Client: The target is the chaperone modulatory protein CbpM, with this sequence: MANITVTFTITEFCLHTGVTEEELNEIVGLGVIEPYEDDNANWQFDDRAASVVQRALRLREELALDWPGIAVALTLLEENSRLREENRQLLLRLSRFISHP

The starting minibinder is: SSAAFRQMVRIAIKLVRVIGLDEKIVELLKRLFDAAGDEDKIERIIRRIEREIAEEVDPDSAIGRRLQKVLNRLRRLARRQ

Here is the predicted structure of the unmutated complex.
């Protein structure tokens, strides 16, 4: 089964997510999302990018952060999640040694 | 364009300040405004910024990787000027 990625232009993405073009430039510049670029340097965005921006907008709404603050918050939340999963995996490995005499 | 590069420098400065890195890194970023259009000088300044960041931030940390993404975007924009 082929995966067909629906992409958005800048205008479509802004309408879909509710961000302005100026905000989108900052969001991309901060590395929150990475657009695809065609030969004319036109940006294309996929559903994954839209989901990230929607999560970022919830953080802005809840915490009143500017975009640089949102970028840091997302980075730290993702790292926290990664570290928690890594810790869980390490504990599972330890428990297997203890529980399999 | 030069305007996109300069905007990206301003974004980088905001991020560095939000993270709370030493102001010497902000000063180095500001020198990029005077270096616009000079790819060799821009590359030298970015490499110095990378060294200074590495003294404060583990490059393999999530924050370190974020900072590197921003610096790499500055490089891409500098090449397109």
């Amino acid at each position: 089964m082929a995966n067909i990625t629906v992409t958005f232009t800048i205008t479509e993405f802004c309408l879909h997510t509710g961000v302005t073009e100026e905000e989108l430039n900052e969001i991309v510049g901060l590395g929150v999302i990475e657009p695809y670029e065609d030969d004319n340097a036109n940006w294309q965005f996929d559903d994954r990018a839209a989901s990230v921006v929607q999560r970022a907008l919830r953080l802005r709404e809840e915490l009143a952060l500017d975009w640089p603050g949102i970028a840091v918050a997302l980075t730290l939340l993702e790292e926290n999640s990664r570290l928690r999963e890594e810790n869980r995996q390490l504990l599972l490995r330890l428990s297997r040694f203890i529980s399999h005499p | 364009s030069s305007a996109a590069f300069r905007q990206m420098v301003r974004i980088a400065i905001k991020l560095v300040r939000v993270i709370g890195l030493d102001e010497k890194i902000v000063e180095l970023l500001k020198r990029l405004f005077d270096a616009a259009g000079d790819e060799d000088k821009i590359e030298r300044i970015i490499r110095r910024i990378e060294r200074e960041i590495a003294e404060e931030v583990d490059p393999d940390s999530a924050i370190g990787r974020r900072l590197q993404k921003v610096l790499n975007r500055l490089r891409r924009l500098a090449r397109r000027q």

Consultant: All structures and outcomes here are computed predictions about the interface, not measurements.

Client: What does I11M do in the binder's first helix?

Consultant: The starting design has no reliable placement on the target, so Ile11 has no assignable contacts. The candidate ranks worse. Its placement is also uncertain, leaving the loss unexplained, and the starting design remains the parent.

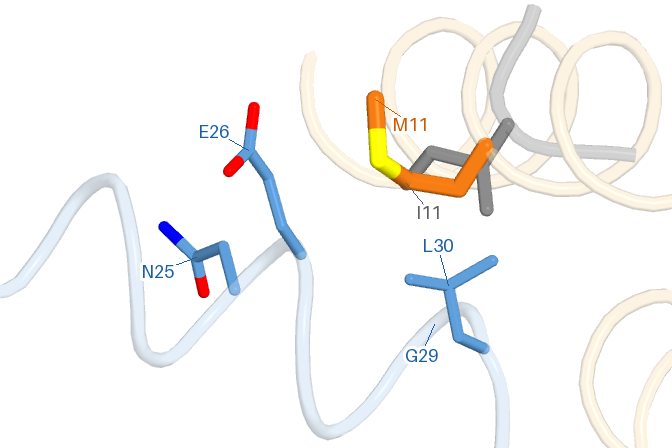
Binder substitution I11M, with the old side chain in gray, the new one in orange, and target Asn25, Glu26, Gly29 and Leu30 in blue. In every panel, a dashed line is a polar contact in that particular model; the description keeps to bonds found in a majority of the models.

Client: And R76L, in the binder's fourth helix?

Consultant: Arg76 has no dependable partner either. Trading its charge for a hydrophobic side chain leaves predicted affinity about level. The binding arrangement stays unresolved, and the parent stands.

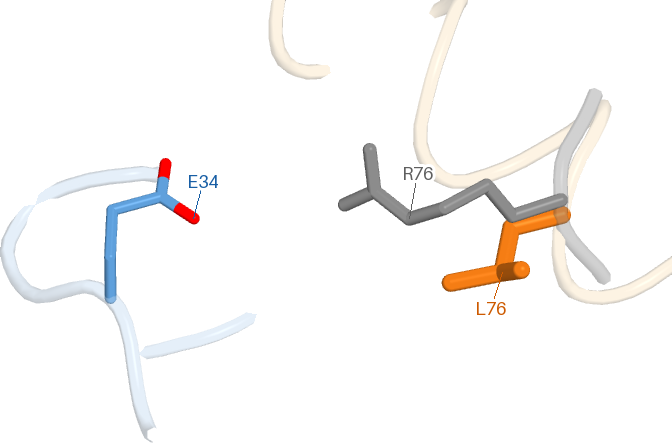
Binder substitution R76L, with target Glu34.

Client: What about I63N, in the same helix?

Consultant: What binder Ile63 touches is unclear. The small, polar asparagine gives a predicted loss and is dropped, with no trustworthy contacts to say why.

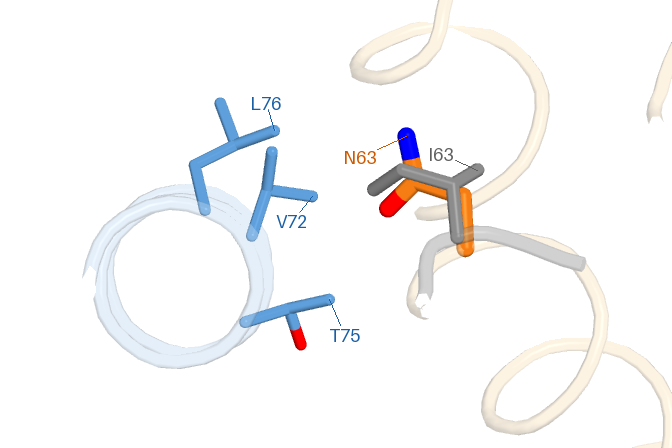
Binder substitution I63N, with target Val72, Thr75 and Leu76.

Client: Suppose that position becomes aromatic, with I63Y?

Consultant: Against the same isoleucine, tyrosine also ranks worse. The parent keeps Ile63, although neither replacement yields a complex certain enough to explain the preference.

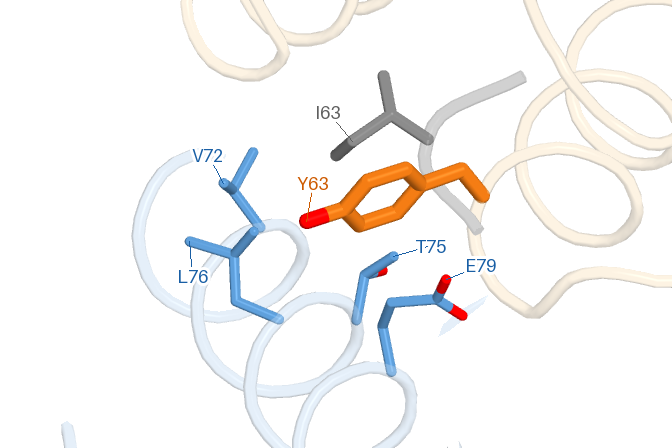
Binder substitution I63Y, with target Val72, Thr75, Leu76 and Glu79.

Client: How does R66V fare, one turn further along?

Consultant: Binder Arg66 has no established contacts in this parent. The candidate is predicted to bind worse and is set aside. Valine gives up both length and charge, but the uncertain structure cannot show which matters.

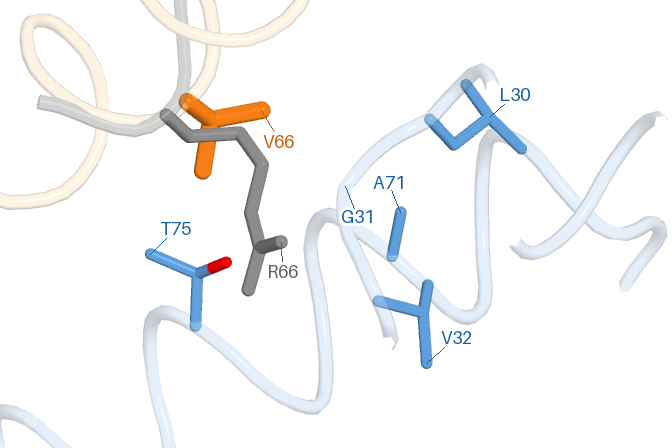
Binder substitution R66V, with target Leu30, Gly31 and Thr75.

Client: And R80W, near the end of that helix?

Consultant: Binder Arg80 likewise lacks a definite partner. The ranking hardly moves, and the bulky tryptophan does not settle the binder onto the target. Arginine stays.

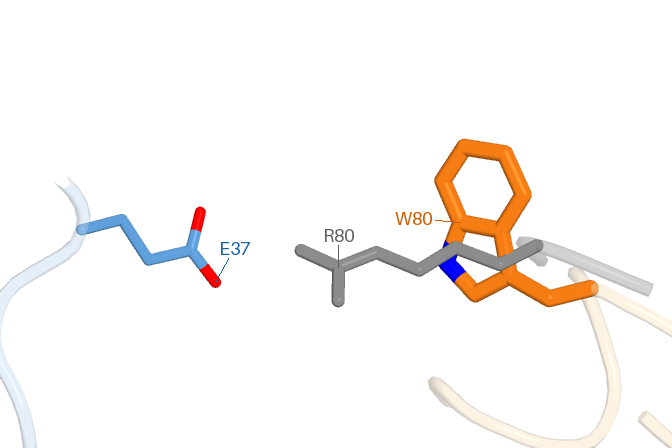
Binder substitution R80W, with target Glu37.

Client: Back in the first helix, what does L15I do?

Consultant: Binder Leu15, whose contacts are unresolved, becomes an isomer that branches closer to the backbone. Predicted affinity falls, so leucine is kept. Isoleucine generally suits helices less well, but no reliable contacts point to a cause.

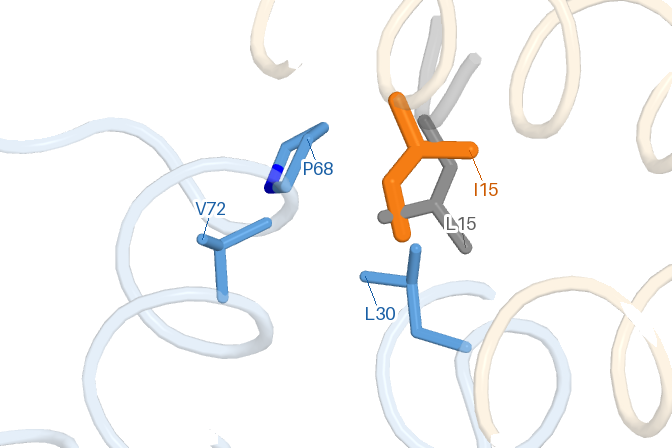
Binder substitution L15I, with target Leu30, Pro68 and Val72.

Client: What about V18K, in the same helix?

Consultant: Binder Val18 has no assignable contacts. The substitution brings a large predicted gain, and this candidate becomes the parent. The binder now has a well-defined placement, with Lys18 forming a salt bridge to target Asp66 and lying against target Pro68 and Gly69. Lysine probably suits this spot because its hydrocarbon stem can cover those residues while its charged tip reaches the acid.

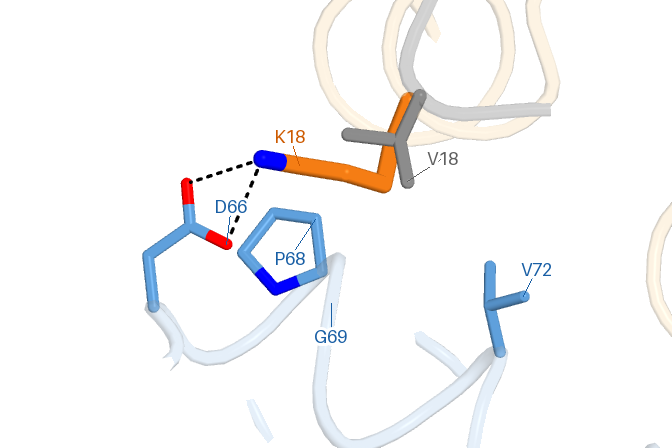
Binder substitution V18K, with target Asp66, Pro68 and Gly69.

Client: How does K18H compare with that parent?

Consultant: It replaces the lysine that pairs with target Asp66, and it ranks far worse. Histidine hydrogen-bonds to Asp66 and still meets target Pro68 and Gly69, but being shorter and mostly neutral, it likely cannot replace the charge pair. Elsewhere, binder Ile11 loses contact with target Gly29, and binder Lys14 and Arg76 lose their salt bridges to target Glu26 and Glu34, respectively. Lysine is retained.

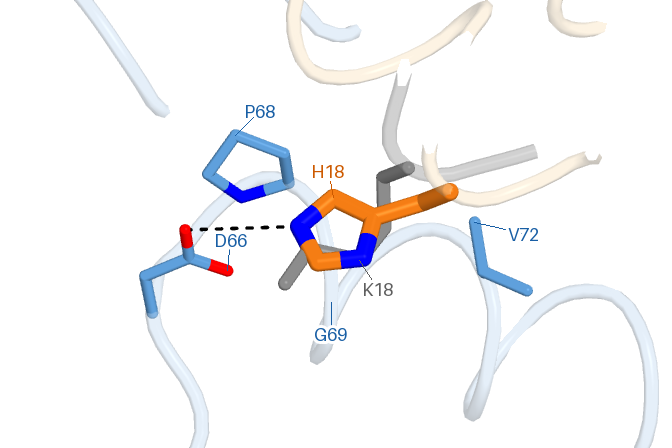
Binder substitution K18H, with target Asp66, Pro68 and Gly69.

Client: And D40A, in the third helix?

Consultant: Binder Asp40 makes no consistent contact with the target. Predicted binding is essentially unchanged. Alanine makes none either, which presumably explains the indifference, and the parent stays as it is.

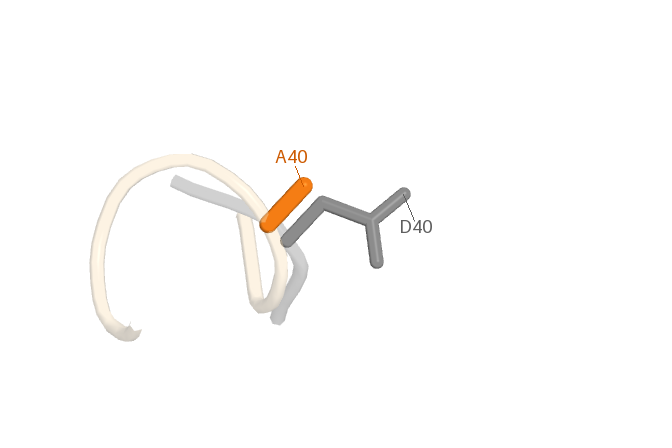
Binder substitution D40A, with no target residue near enough to be drawn.

Client: What happens with I11K, in the first helix?

Consultant: In the parent, binder Ile11 rests against target Glu26, Gly29 and Leu30. Predicted affinity falls sharply, and the candidate is discarded. The binder no longer has a reliable placement. Despite the nearby glutamate, this patch seems to favor a compact, branched hydrophobic side chain, which would also fit the earlier loss with methionine.

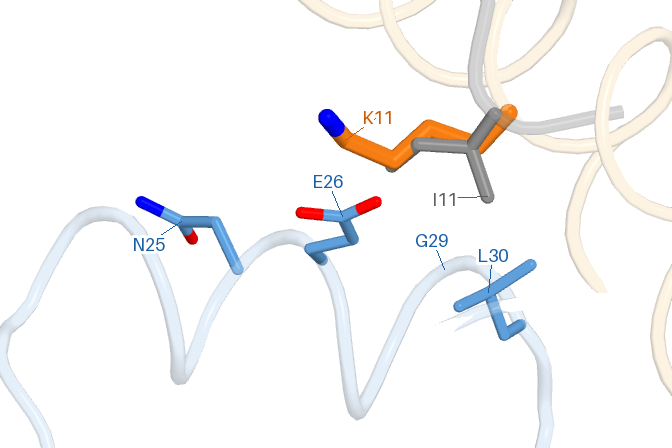
Binder substitution I11K, with target Glu26, Gly29 and Leu30.

Client: What does R66T do in the fourth helix?

Consultant: Binder Arg66 now hydrogen-bonds to the backbone of target Leu30 and Gly31, and also to target Thr75. The substitution gives a large predicted loss and is not kept. Threonine holds only the bond to Thr75, probably because it is too short to reach that stretch of backbone. Valine, tried earlier, is similarly short.

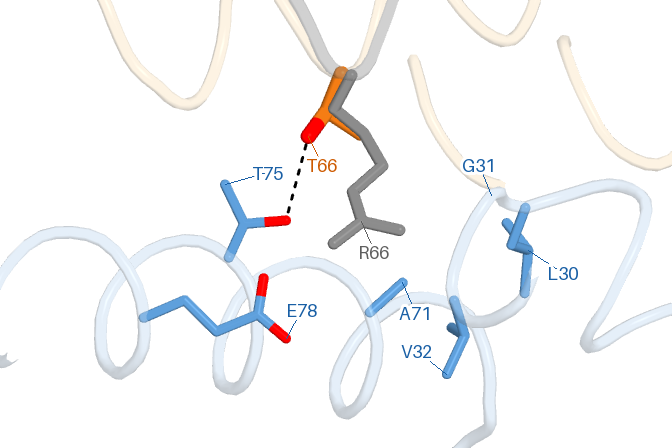
Binder substitution R66T, with target Leu30, Gly31 and Thr75.

Client: And M8Q, in the first helix?

Consultant: Binder Met8 sits against target Gly29. This candidate ranks better and becomes the parent. Glutamine preserves that contact and adds a hydrogen bond to the Gly29 backbone. Glycine leaves its backbone accessible to a polar partner, so the new bond plausibly accounts for the gain, even though binder Arg73 loses its salt bridge to target Glu34.

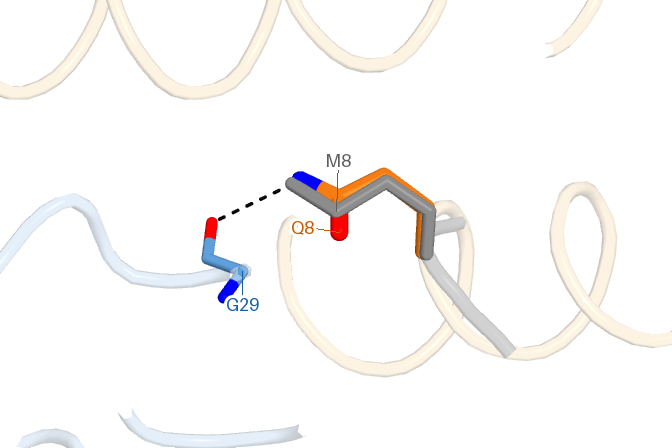
Binder substitution M8Q, with target Gly29.

Client: How about K69L, in the fourth helix?

Consultant: Binder Lys69 only grazes target Gly31. The candidate ranks about even with the parent, so lysine stays. Leucine makes the same glancing contact, suggesting that this position contributes little to the interface.

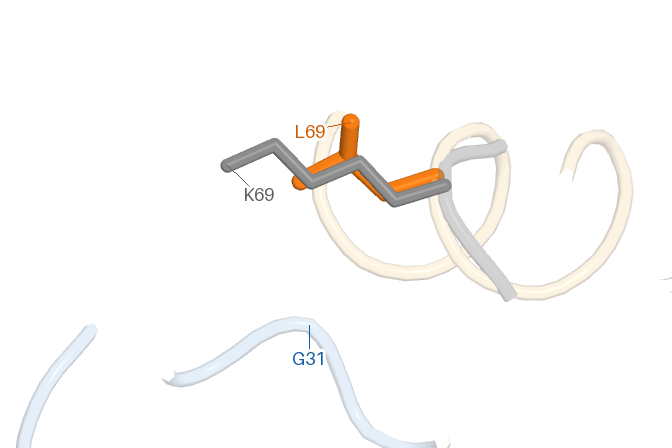
Binder substitution K69L, with target Gly31.

Client: What comes of L15Y, in the first helix?

Consultant: Binder Leu15 makes a hydrophobic contact with target Leu30. With tyrosine, the design is predicted to bind far worse. The ring touches target Ala71 and Val72 as well as Leu30, but binder Ile63 loses contact with target Leu76. The extra bulk may push the neighboring surfaces apart, so touching more residues need not mean a better fit. The parent keeps leucine.

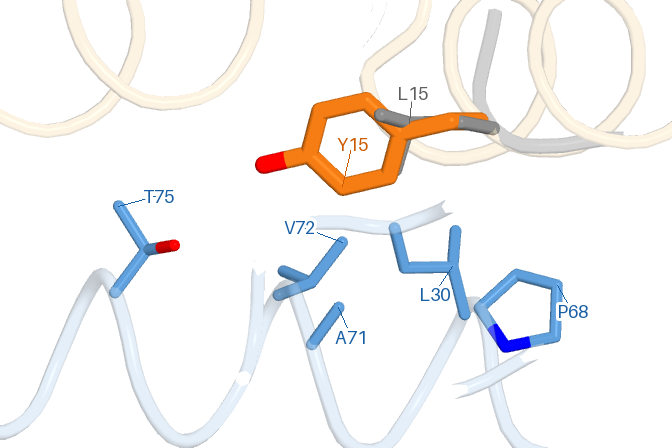
Binder substitution L15Y, with target Leu30, Ala71 and Val72.

Client: And R66K, back in the fourth helix?

Consultant: This replaces the arginine that links target Thr75 with the backbone of target Leu30 and Gly31. Predicted affinity holds roughly steady, and the parent is unchanged. Lysine keeps the backbone hydrogen bonds and simply rests against Thr75. Taken with the threonine result, this suggests that reaching the backbone with a long, positively charged donor matters more than bonding to Thr75.

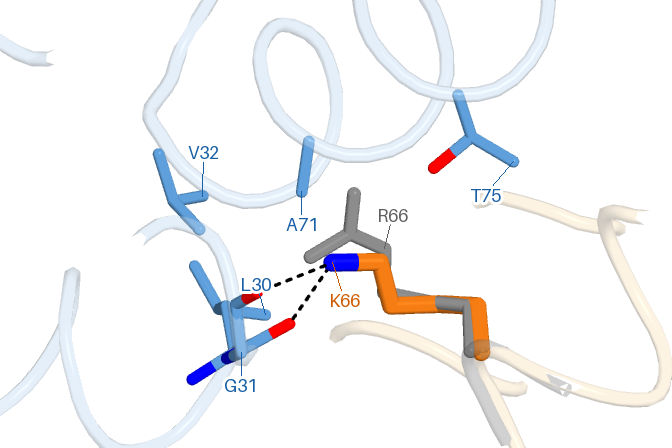
Binder substitution R66K, with target Leu30, Gly31 and Thr75.

Client: What does K18V do in the first helix, now that binder Gln8 is present?

Consultant: Binder Lys18 still pairs with target Asp66 and lies along target Pro68 and Gly69. Restoring valine ranks worse, so lysine remains. Valine touches target Pro68 and Val72 but offers Asp66 no charge, and binder Arg76 loses its salt bridge to target Glu34. As with histidine, the missing charge pair is the likely cause.

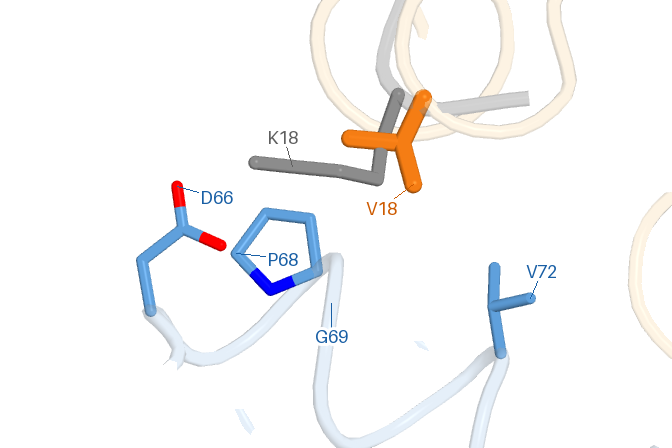
Binder substitution K18V, with target Asp66, Pro68, Gly69 and Val72.

Client: Which design is best overall?

Consultant: The one carrying V18K and M8Q, which ranks far better than the start and has a confidently predicted interface. Its sequence is: SSAAFRQQVRIAIKLVRKIGLDEKIVELLKRLFDAAGDEDKIERIIRRIEREIAEEVDPDSAIGRRLQKVLNRLRRLARRQ

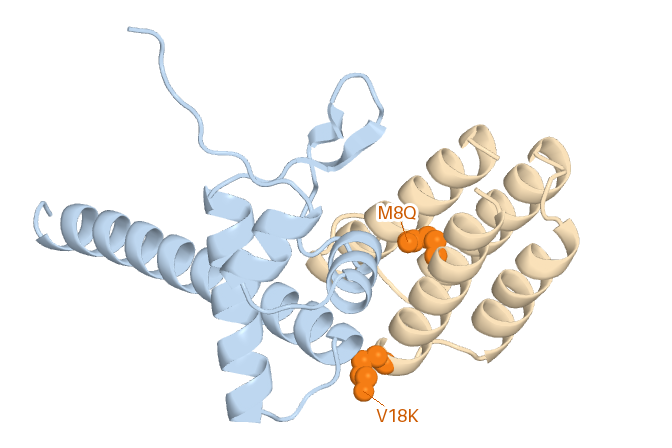
The whole final complex, with the target in pale blue, the binder in pale orange, and the side chains changed by M8Q and V18K as orange spheres.

Client: So what does this target want from a binder?

Consultant: The predictions favor a snug hydrophobic patch bordered by polar and charged contacts, all presented by the binder's first and fourth helices. Binder Ile11, Leu15 and Val70 gather around target Leu30, while binder Ile63 covers target Thr75 and Leu76. Shape appears to matter here, since even the conservative I11M and L15I rank worse in the starting design.

Around that patch, the favored binder residues are lysine at position 18 to pair with target Asp66, glutamine at 8 to bond with the backbone of target Gly29, and arginine or lysine at 66 to reach the backbone of target Leu30 and Gly31. Binder Lys14, Arg76 and Arg80 add salt bridges to target Glu26, Glu34 and Glu37, respectively, although no candidate isolates their worth in a well-placed binder. Binder positions 40 and 69 tolerate the substitutions tried.

On the binder, the predictions argue against removing the positive charge at 18, shortening the side chain at 66, putting lysine at 11, crowding 15 with an aromatic ring, or trading isoleucine at 63 for asparagine or tyrosine.